Engineer: The target is a DUF4194 domain-containing protein from Campylobacterota. Its site is mostly helical, with adjoining strands and loops.

Target sequence: MESVVFEVLSRGVIVSTNSRRFFEIAQWLSDRENFTSLSQLLNRLGLYLIGENGYFYLSKELKGGEEEKFFTSHKNVILAIAQLKRVFVHLEQGHRIKKSEFIRRFDAKRDEKILKALFDTSDLLEITDKLFSLLEKNFVVEPLEGRDEYLVLNSIGYYLDIVEAIADEIGEEELEKEEEEELWEPSKGDTSPEMEESRERERKNLPKNRKDK

Starting minibinder, 69 residues: MKLFRRYKGLSEEEIEELNKKTKEYIKIYGPELGIVLVAPLKLGEEEFAKEFRRLFKKKDKKIRPALPR

Modelled complex:
């Protein structure tokens, strides 16, 4: 079992505990003795076994050329997750989503420039196929029985945690805090004109640019 | 809510537009993802790459990178 687990992890697979495909590997890694034993062995080889919030993966120190591959793949997956969230607003691990519902609801023209850069097409069906393929290949989603339904894997948290870390890295000098009164609403049905006026006042008082190169 | 104060190469009017988009994205995606997604969608791929590289070059990494594929 240990050699099979290592072979899968060494290919760059992120093993989620809610994966049907990697269920046995995830269970083996969930055993504390197994995890510790494998981790100690791998540390001698400069490899780090990471176990977080329902997923496992191998890490190592990245060399120059590896950094570019790492960046490109992660950027593309993060952009793909964002496009998925345009349709599935409360997208979370463990959710089941339908490819047909994405096709029905997704507006490919809204982010056409990004979609062209990401998938080299403006065709909704091609975008959908490439989007779900990219997310599956990167262990963010997994197809369920039937042609249409996908499970959101726990490993989506790996990408979302990276996003949070990048947001924390954006310095306070480049971002200014504003009061969050617009997000405070005691009633759900209140589409207040004051929010419109508040946005106009905030626009006149908006902070300066962010320094980012 | 965090908004951009200034950004190299952008006018004040362009910063206002950037912040308008940032507010919109924060409402859809939350504060962290909203801010980060503005960079690749408005500022270009190179700027996002710089922030990403800076994150993973720190000695005290919060997140270790997965193996490249």
């Amino acid at each position: 079992m240990e050699s099979v687990v290592f072979e899968v992890l060494s290919r760059g697979v992120i093993v989620s505990t809610n994966s049907r495909r990697f269920f046995e590997i995830a269970q083996w890694l969930s055993d504390r003795e197994n995890f510790t034993s494998l981790s100690q062995l791998l540390n001698r080889l400069g490899l780090y076994l990471i176990g977080e919030n329902g997923y496992f993966y191998l890490s190592k120190e990245l060399k120059g050329g590896e950094e570019e591959k790492f960046f490109t793949s992660h950027k593309n997956v993060i952009l793909a997750i964002a496009q998925l969230k345009r349709v599935f607003v409360h997208l979370e691990q463990g959710h089941r989503i339908k490819k047909s519902e994405f096709i029905r609801r997704f507006d490919a023209k809204r982010d056409e420039k990004i979609l062209k850069a990401l998938f080299d097409t403006s065709d909704l069906l091609e975008i959908t196929d490439k989007l779900f393929s990219l997310l599956e290949k990167n262990f963010v989603v997994e197809p369920l029985e039937g042609r249409d339904e996908y499970l959101v894997l726990n490993s989506i948290g790996y990408y979302l945690d990276i996003v949070e870390a990048i947001a924390d890295e954006i310095g306070e000098e480049e971002l200014e805090k504003e009061e969050e009164e617009e997000l405070w609403e005691p009633s759900k049905g209140d589409t207040s004109p004051e929010m419109e006026e508040s946005r106009e006042r905030e626009r006149k008082n908006l902070p300066k640019n962010r320094k980012d190169k | 809510m965090k908004l951009f104060r200034r950004y190299k190469g952008l006018s004040e009017e362009e910063i206002e537009e950037l912040n308008k988009k940032t507010k919109e994205y924060i409402k859809i995606y939350g504060p962290e993802l909203g801010i980060v997604l503005v960079a690749p969608l408005k500022l270009g791929e190179e700027e996002f790459a710089k922030e990403f590289r800076r994150l993973f070059k720190k000695k005290d990494k919060k997140i270790r990178p997965a193996l490249p594929r």

Analyst: The structures and binding effects here are all computed, so treat them as plausible estimates rather than measurements.

Engineer: What happens with Leu33 to Val in the binder's second helix and Phe48 to Tyr in its third?

Analyst: Predicted affinity decreases. Leu33 originally rests on target Lys85 and Val163, and Phe48 on target Phe71, Lys75 and Ile166. This design cannot be placed reliably, so contacts cannot apportion blame. The start remains the incumbent, our best so far.

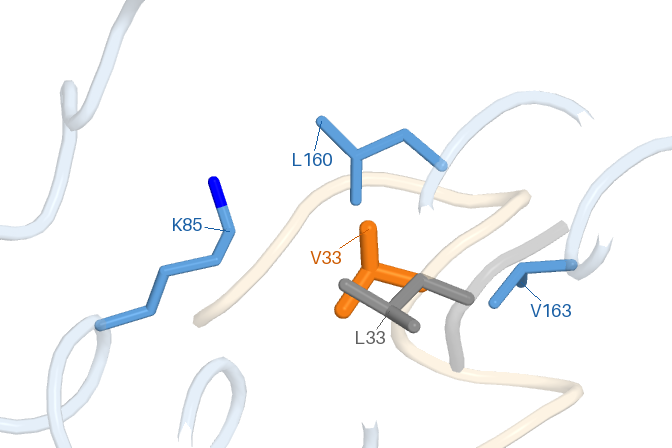
Leu33 to Val, overlaid on the earlier pose near target Lys85 and Val163, with old side chain gray, new orange and target blue. Dashes in these pictures mark polar contacts in a single prediction; only those that persist from model to model count as bonds in the text.

Engineer: And Leu41 to Ala, in the second helix?

Analyst: It is expected to hurt. Leu41 meets target Ile114, and alanine may be too short to reach, though the new placement is uncertain.

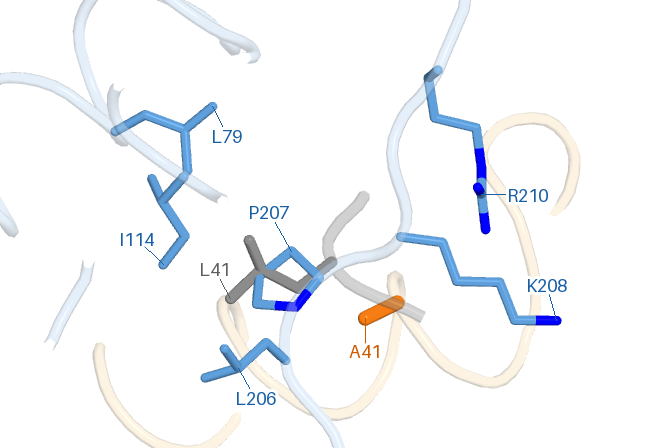
Leu41 to Ala near target Leu79 and Ile114.

Engineer: What about Leu33 to Trp?

Analyst: The modelled interface improves, making this the incumbent. The binder shifts, and tryptophan keeps target Lys85 and Val163 while adding Ile78, Ile81, Ala82 and Leu160. Its broad ring probably fills a hydrophobic hollow that leucine only partly occupies.

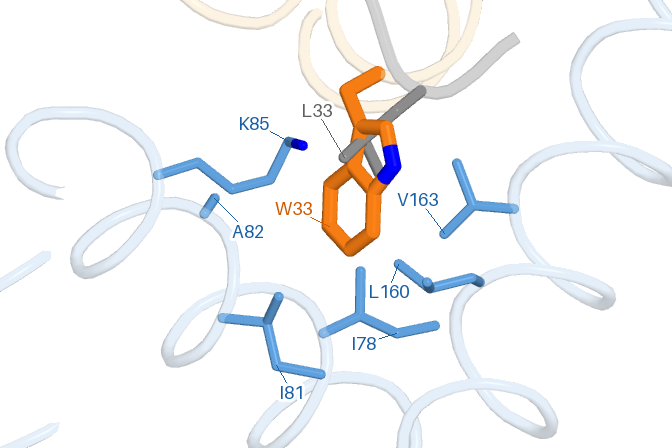
Leu33 to Trp among target Ile78, Ile81, Leu160 and Val163.

Engineer: Leu37 to Ile in the second helix, with Glu51 to Lys in the third?

Analyst: That design comes out behind in the prediction. Ile37 keeps target Ala82 and adds Leu79, while position 51 trades a glancing contact with target Ile170 for Glu173. The binder shifts and its Phe52 loses target Ile162, which may outweigh those gains.

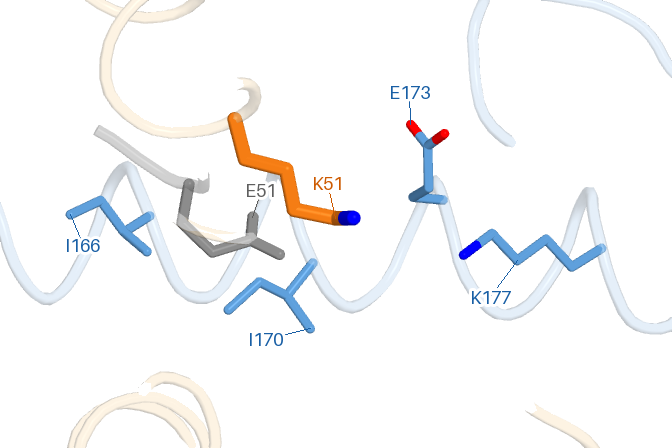
Glu51 to Lys near target Ile170 and Glu173.

Engineer: How does Trp33 to Phe fare?

Analyst: Predicted affinity is about level, so tryptophan stays. Phenylalanine loses target Ile78 but keeps the other partners, suggesting that a smaller aromatic ring covers enough of this patch.

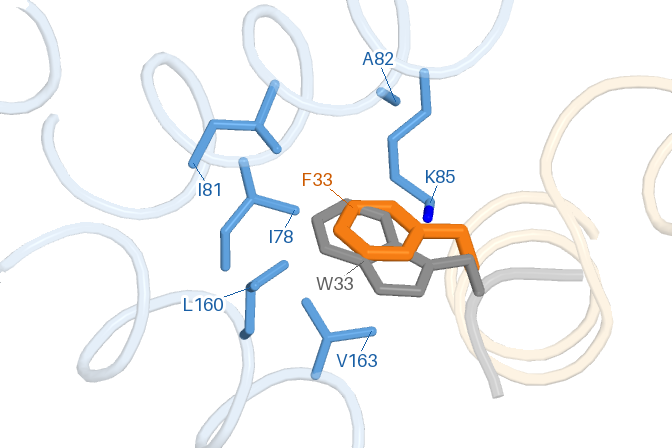
Trp33 to Phe among target Ile78, Ile81 and Leu160.

Engineer: Phe4 to Ile, in the opening loop?

Analyst: It is predicted to bind far worse. Phe4 only grazes target Ile170 and Glu174, and isoleucine finds no stable partner. The binder shifts and its distant Pro68 loses target Lys69 and Phe70. The local contacts hardly explain so large a drop.

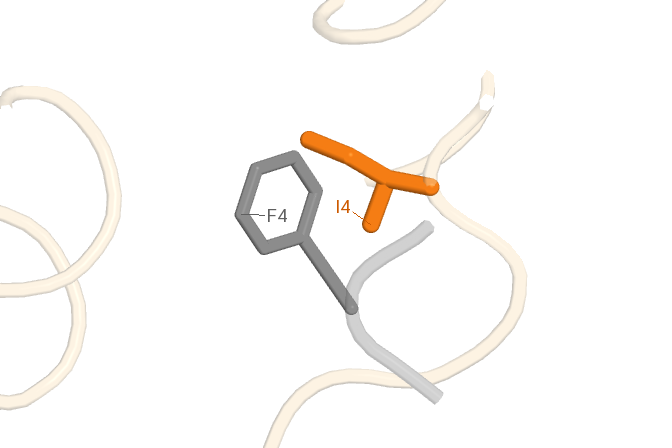
Phe4 to Ile, with the old binder overlaid on the new pose and no target residue close enough to draw.

Engineer: Leu55 to Phe, in the third helix?

Analyst: The modelled interface deteriorates. Both side chains touch target Ala165 and Ile166, but the binder moves, perhaps to accommodate a rigid ring that brings no new partners.

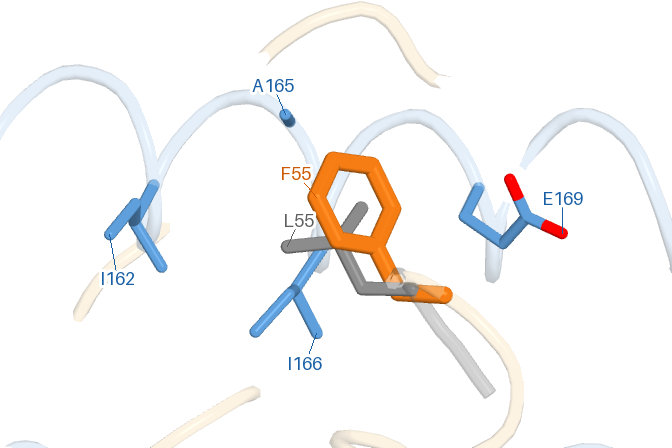
Leu55 to Phe beside target Ala165 and Ile166.

Engineer: Ala49 to Lys and Phe52 to Leu, in that same helix?

Analyst: Predicted affinity increases, and both edits carry forward. Ala49 touches only target Phe71; lysine adds a salt bridge to Glu68 and a hydrogen bond to Thr72. Leu52 keeps target Phe71 and His74, gains Lys75, and gives up Phe70, Ile162 and Ile166. The new polar bonds plausibly contribute, but neither edit is isolated.

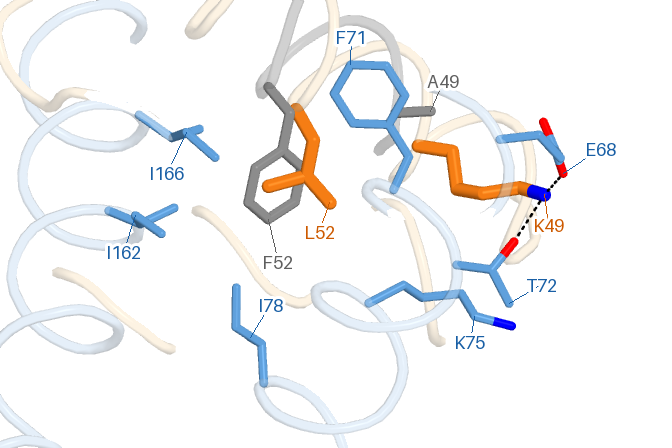
Ala49 to Lys and Phe52 to Leu near target Glu68, Phe71 and Thr72.

Engineer: Glu32 to Asn in the second helix, with Leu55 to Lys?

Analyst: The pair is expected to hurt. Asn32 keeps target Ala167 and removes a negative charge beside Glu164 and Asp168. Lys55 hydrogen-bonds to the backbone of target Ala165 but loses leucine's contact with Ile162. Lost hydrophobic packing may cost more than the charge relief returns.

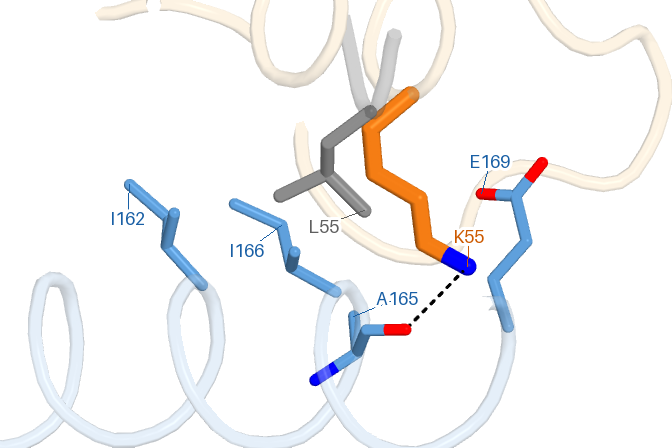
Leu55 to Lys near target Ile162 and Ala165.

Engineer: Glu17 to Leu in the first helix, with Leu52 back to Phe?

Analyst: Predicted affinity decreases. Neither residue at 17 holds the target. Phe52 regains target Phe70 and Ile166 but loses Lys75, and binder Phe48 loses target Ile78. The ring may disturb its neighbours, though an indirect effect from position 17 remains possible.

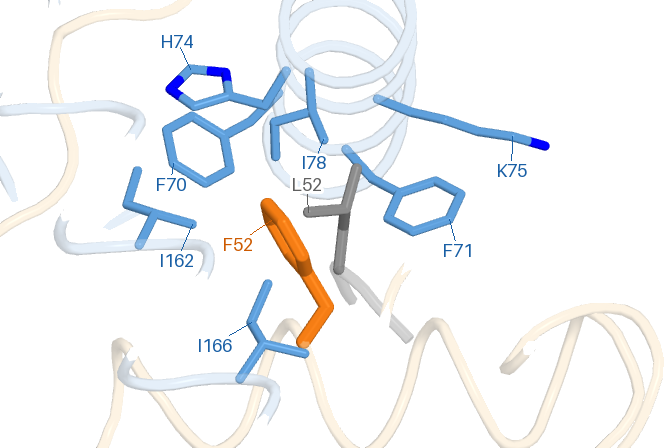
Leu52 to Phe among target Phe70, Phe71, His74 and Ile166.

Engineer: Trp33 back to Leu, with Glu45 to Asp in the third helix?

Analyst: This design is predicted to bind worse. Asp45 preserves the salt bridge to target Lys75, whereas Leu33 loses target Ile78, Ile81 and Leu160. Given the earlier single edit at 33, the missing ring is the likelier cause.

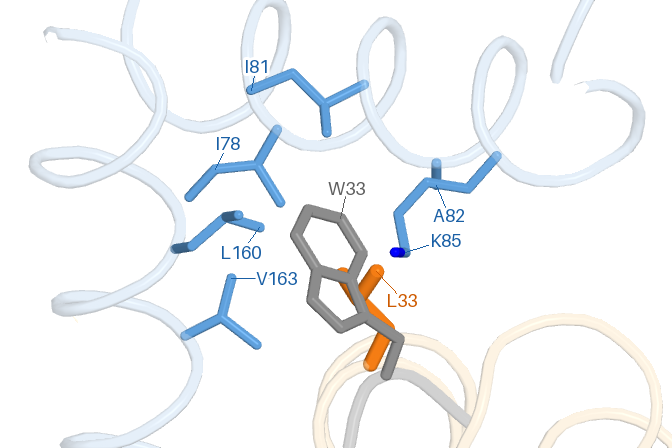
Trp33 to Leu near target Ile78, Ile81 and Leu160.

Engineer: Lys2 to Arg in the opening loop, with Glu32 to Arg?

Analyst: The prediction is essentially a tie, and the incumbent stays. Arg32 turns repulsion from target Glu164 and Asp168 into salt bridges. Position 2, however, loses its bridge to target Glu181 and merely brushes Glu174. The effects may cancel, or both may be small.

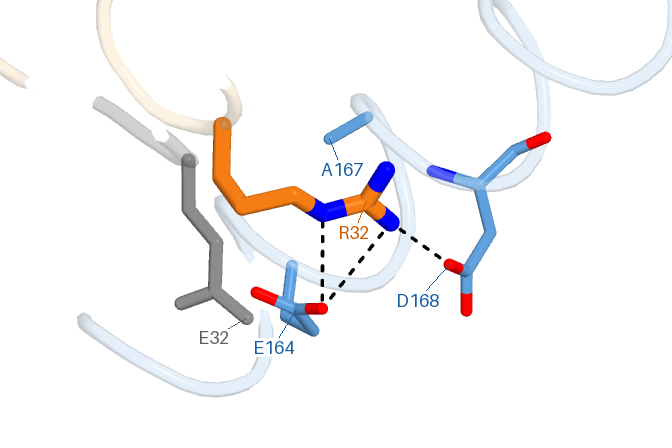
Glu32 to Arg beside target Glu164 and Asp168.

Engineer: Ala39 to Ile in the second helix, with Leu67 to Ile in the tail?

Analyst: Together they come out ahead in the prediction, giving a new incumbent. Ile39 just reaches target Ile170, where alanine has no lasting contact. Ile67 keeps the backbone hydrogen bond to target Leu58 and exchanges Ser10 for Gly12 and Ser59. Either could improve the fit.

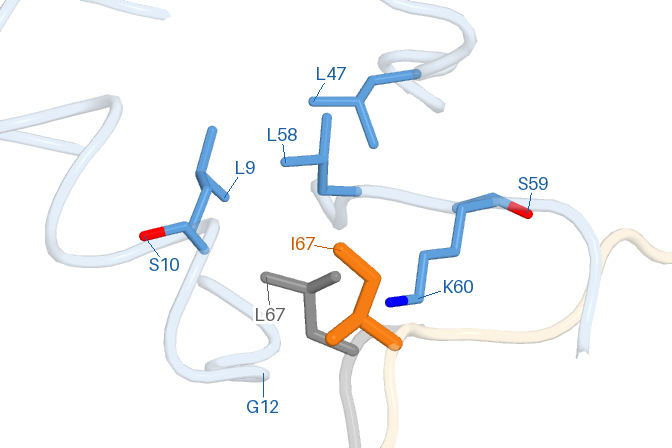
Leu67 to Ile near target Gly12, Leu58 and Ser59.

Engineer: Arg6 to Leu in the opening loop, with Arg54 to Thr in the third helix?

Analyst: The modelled interface deteriorates sharply, and the binder shifts. Leu6 forfeits a salt bridge to target Glu173 and only skims Asp168; Thr54 loses a faint contact with target Glu169. Removing two positive charges probably suits this acidic stretch poorly.

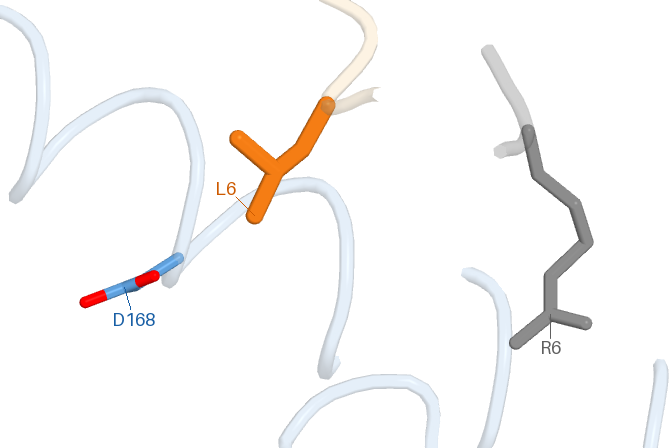
Arg6 to Leu near target Asp168, with the old binder overlaid on the new pose.

Engineer: Ile28 to Glu, in the first helix?

Analyst: Predicted binding hardly changes, so isoleucine stays. Glu28 still lies against target Arg86, adding a backbone hydrogen bond there and a salt bridge to Lys113. But the binder shifts and its Arg6 loses target Glu173, possibly offsetting the gain.

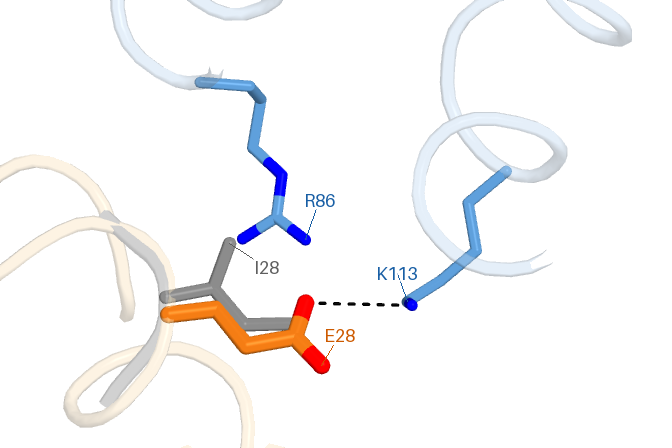
Ile28 to Glu near target Arg86 and Lys113, with the old binder overlaid on the new pose.

Engineer: Leu3 to Ile and Arg69 to Val, at opposite ends?

Analyst: They are expected to hurt. Position 3 goes from no stable contact to grazing target Glu174. Val69 keeps target Phe139 and makes a backbone hydrogen bond to target Lys69, but loses arginine's packing and hydrogen bond with Lys137. A short nonpolar side chain may be a poor substitute there.

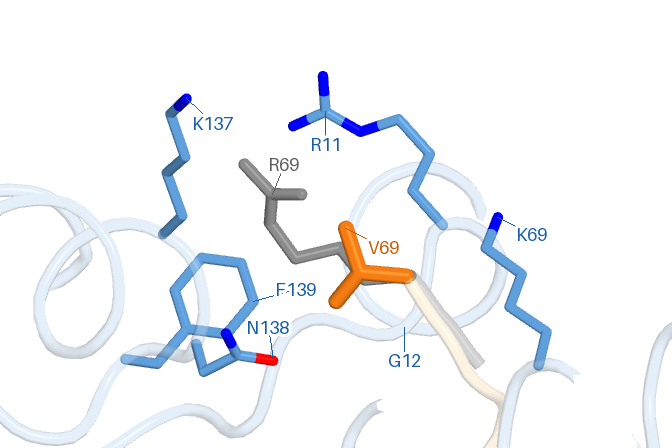
Arg69 to Val near target Lys69, Lys137 and Phe139.

Engineer: Tyr7 to Phe in the opening loop, with Ile35 to Gly in the second helix?

Analyst: Predicted affinity decreases steeply. The binder shifts, and Phe7 reaches target Ile170 where tyrosine has no steady partner, but Gly35 loses target Ala167 and Ile170. Glycine removes packing and tends to loosen helices, making it the likelier cause.

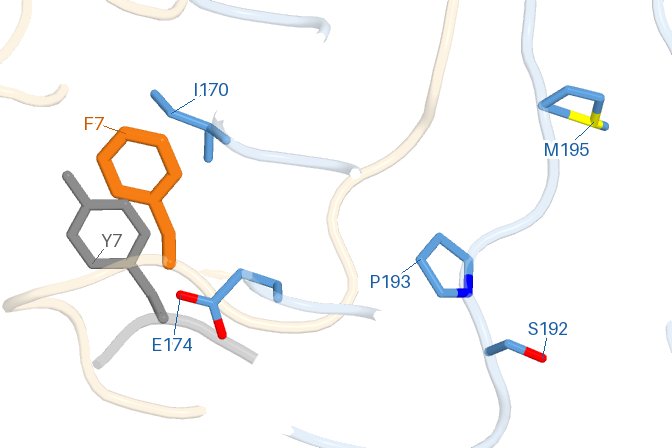
Tyr7 to Phe near target Ile170 and Glu174.

Engineer: Which design leads overall?

Analyst: The one carrying Trp33, Ile39, Lys49, Leu52 and Ile67, predicted to bind far better than the start, with a confidently modelled interface.

Final sequence: MKLFRRYKGLSEEEIEELNKKTKEYIKIYGPEWGIVLVIPLKLGEEEFKKELRRLFKKKDKKIRPAIPR

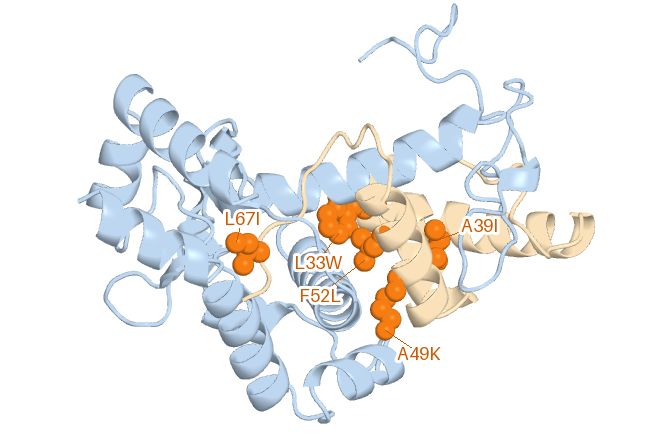
The final complex, target pale blue and binder pale orange, with side chains that differ from the start as orange spheres.

Engineer: So what does this target want from a binder?

Analyst: Most clearly, the predictions favor an aromatic ring at binder position 33, against target Ile81, Leu160 and Val163. They also favor keeping Phe4, Leu41 and Leu55, each supported by a single edit.

Paired edits suggest the rest: aliphatic side chains at binder positions 35 and 52, Lys49 facing target Glu68, and Arg6 facing target Glu173. In the tail, they favor Ile67 along the target's strand at Leu58, and Arg69 reaching target Lys137.

Avoid trimming hydrophobic contacts to alanine or glycine, or putting phenylalanine at 55 and probably 52. Extra salt bridges do not guarantee higher predicted affinity, especially when another is lost along the way.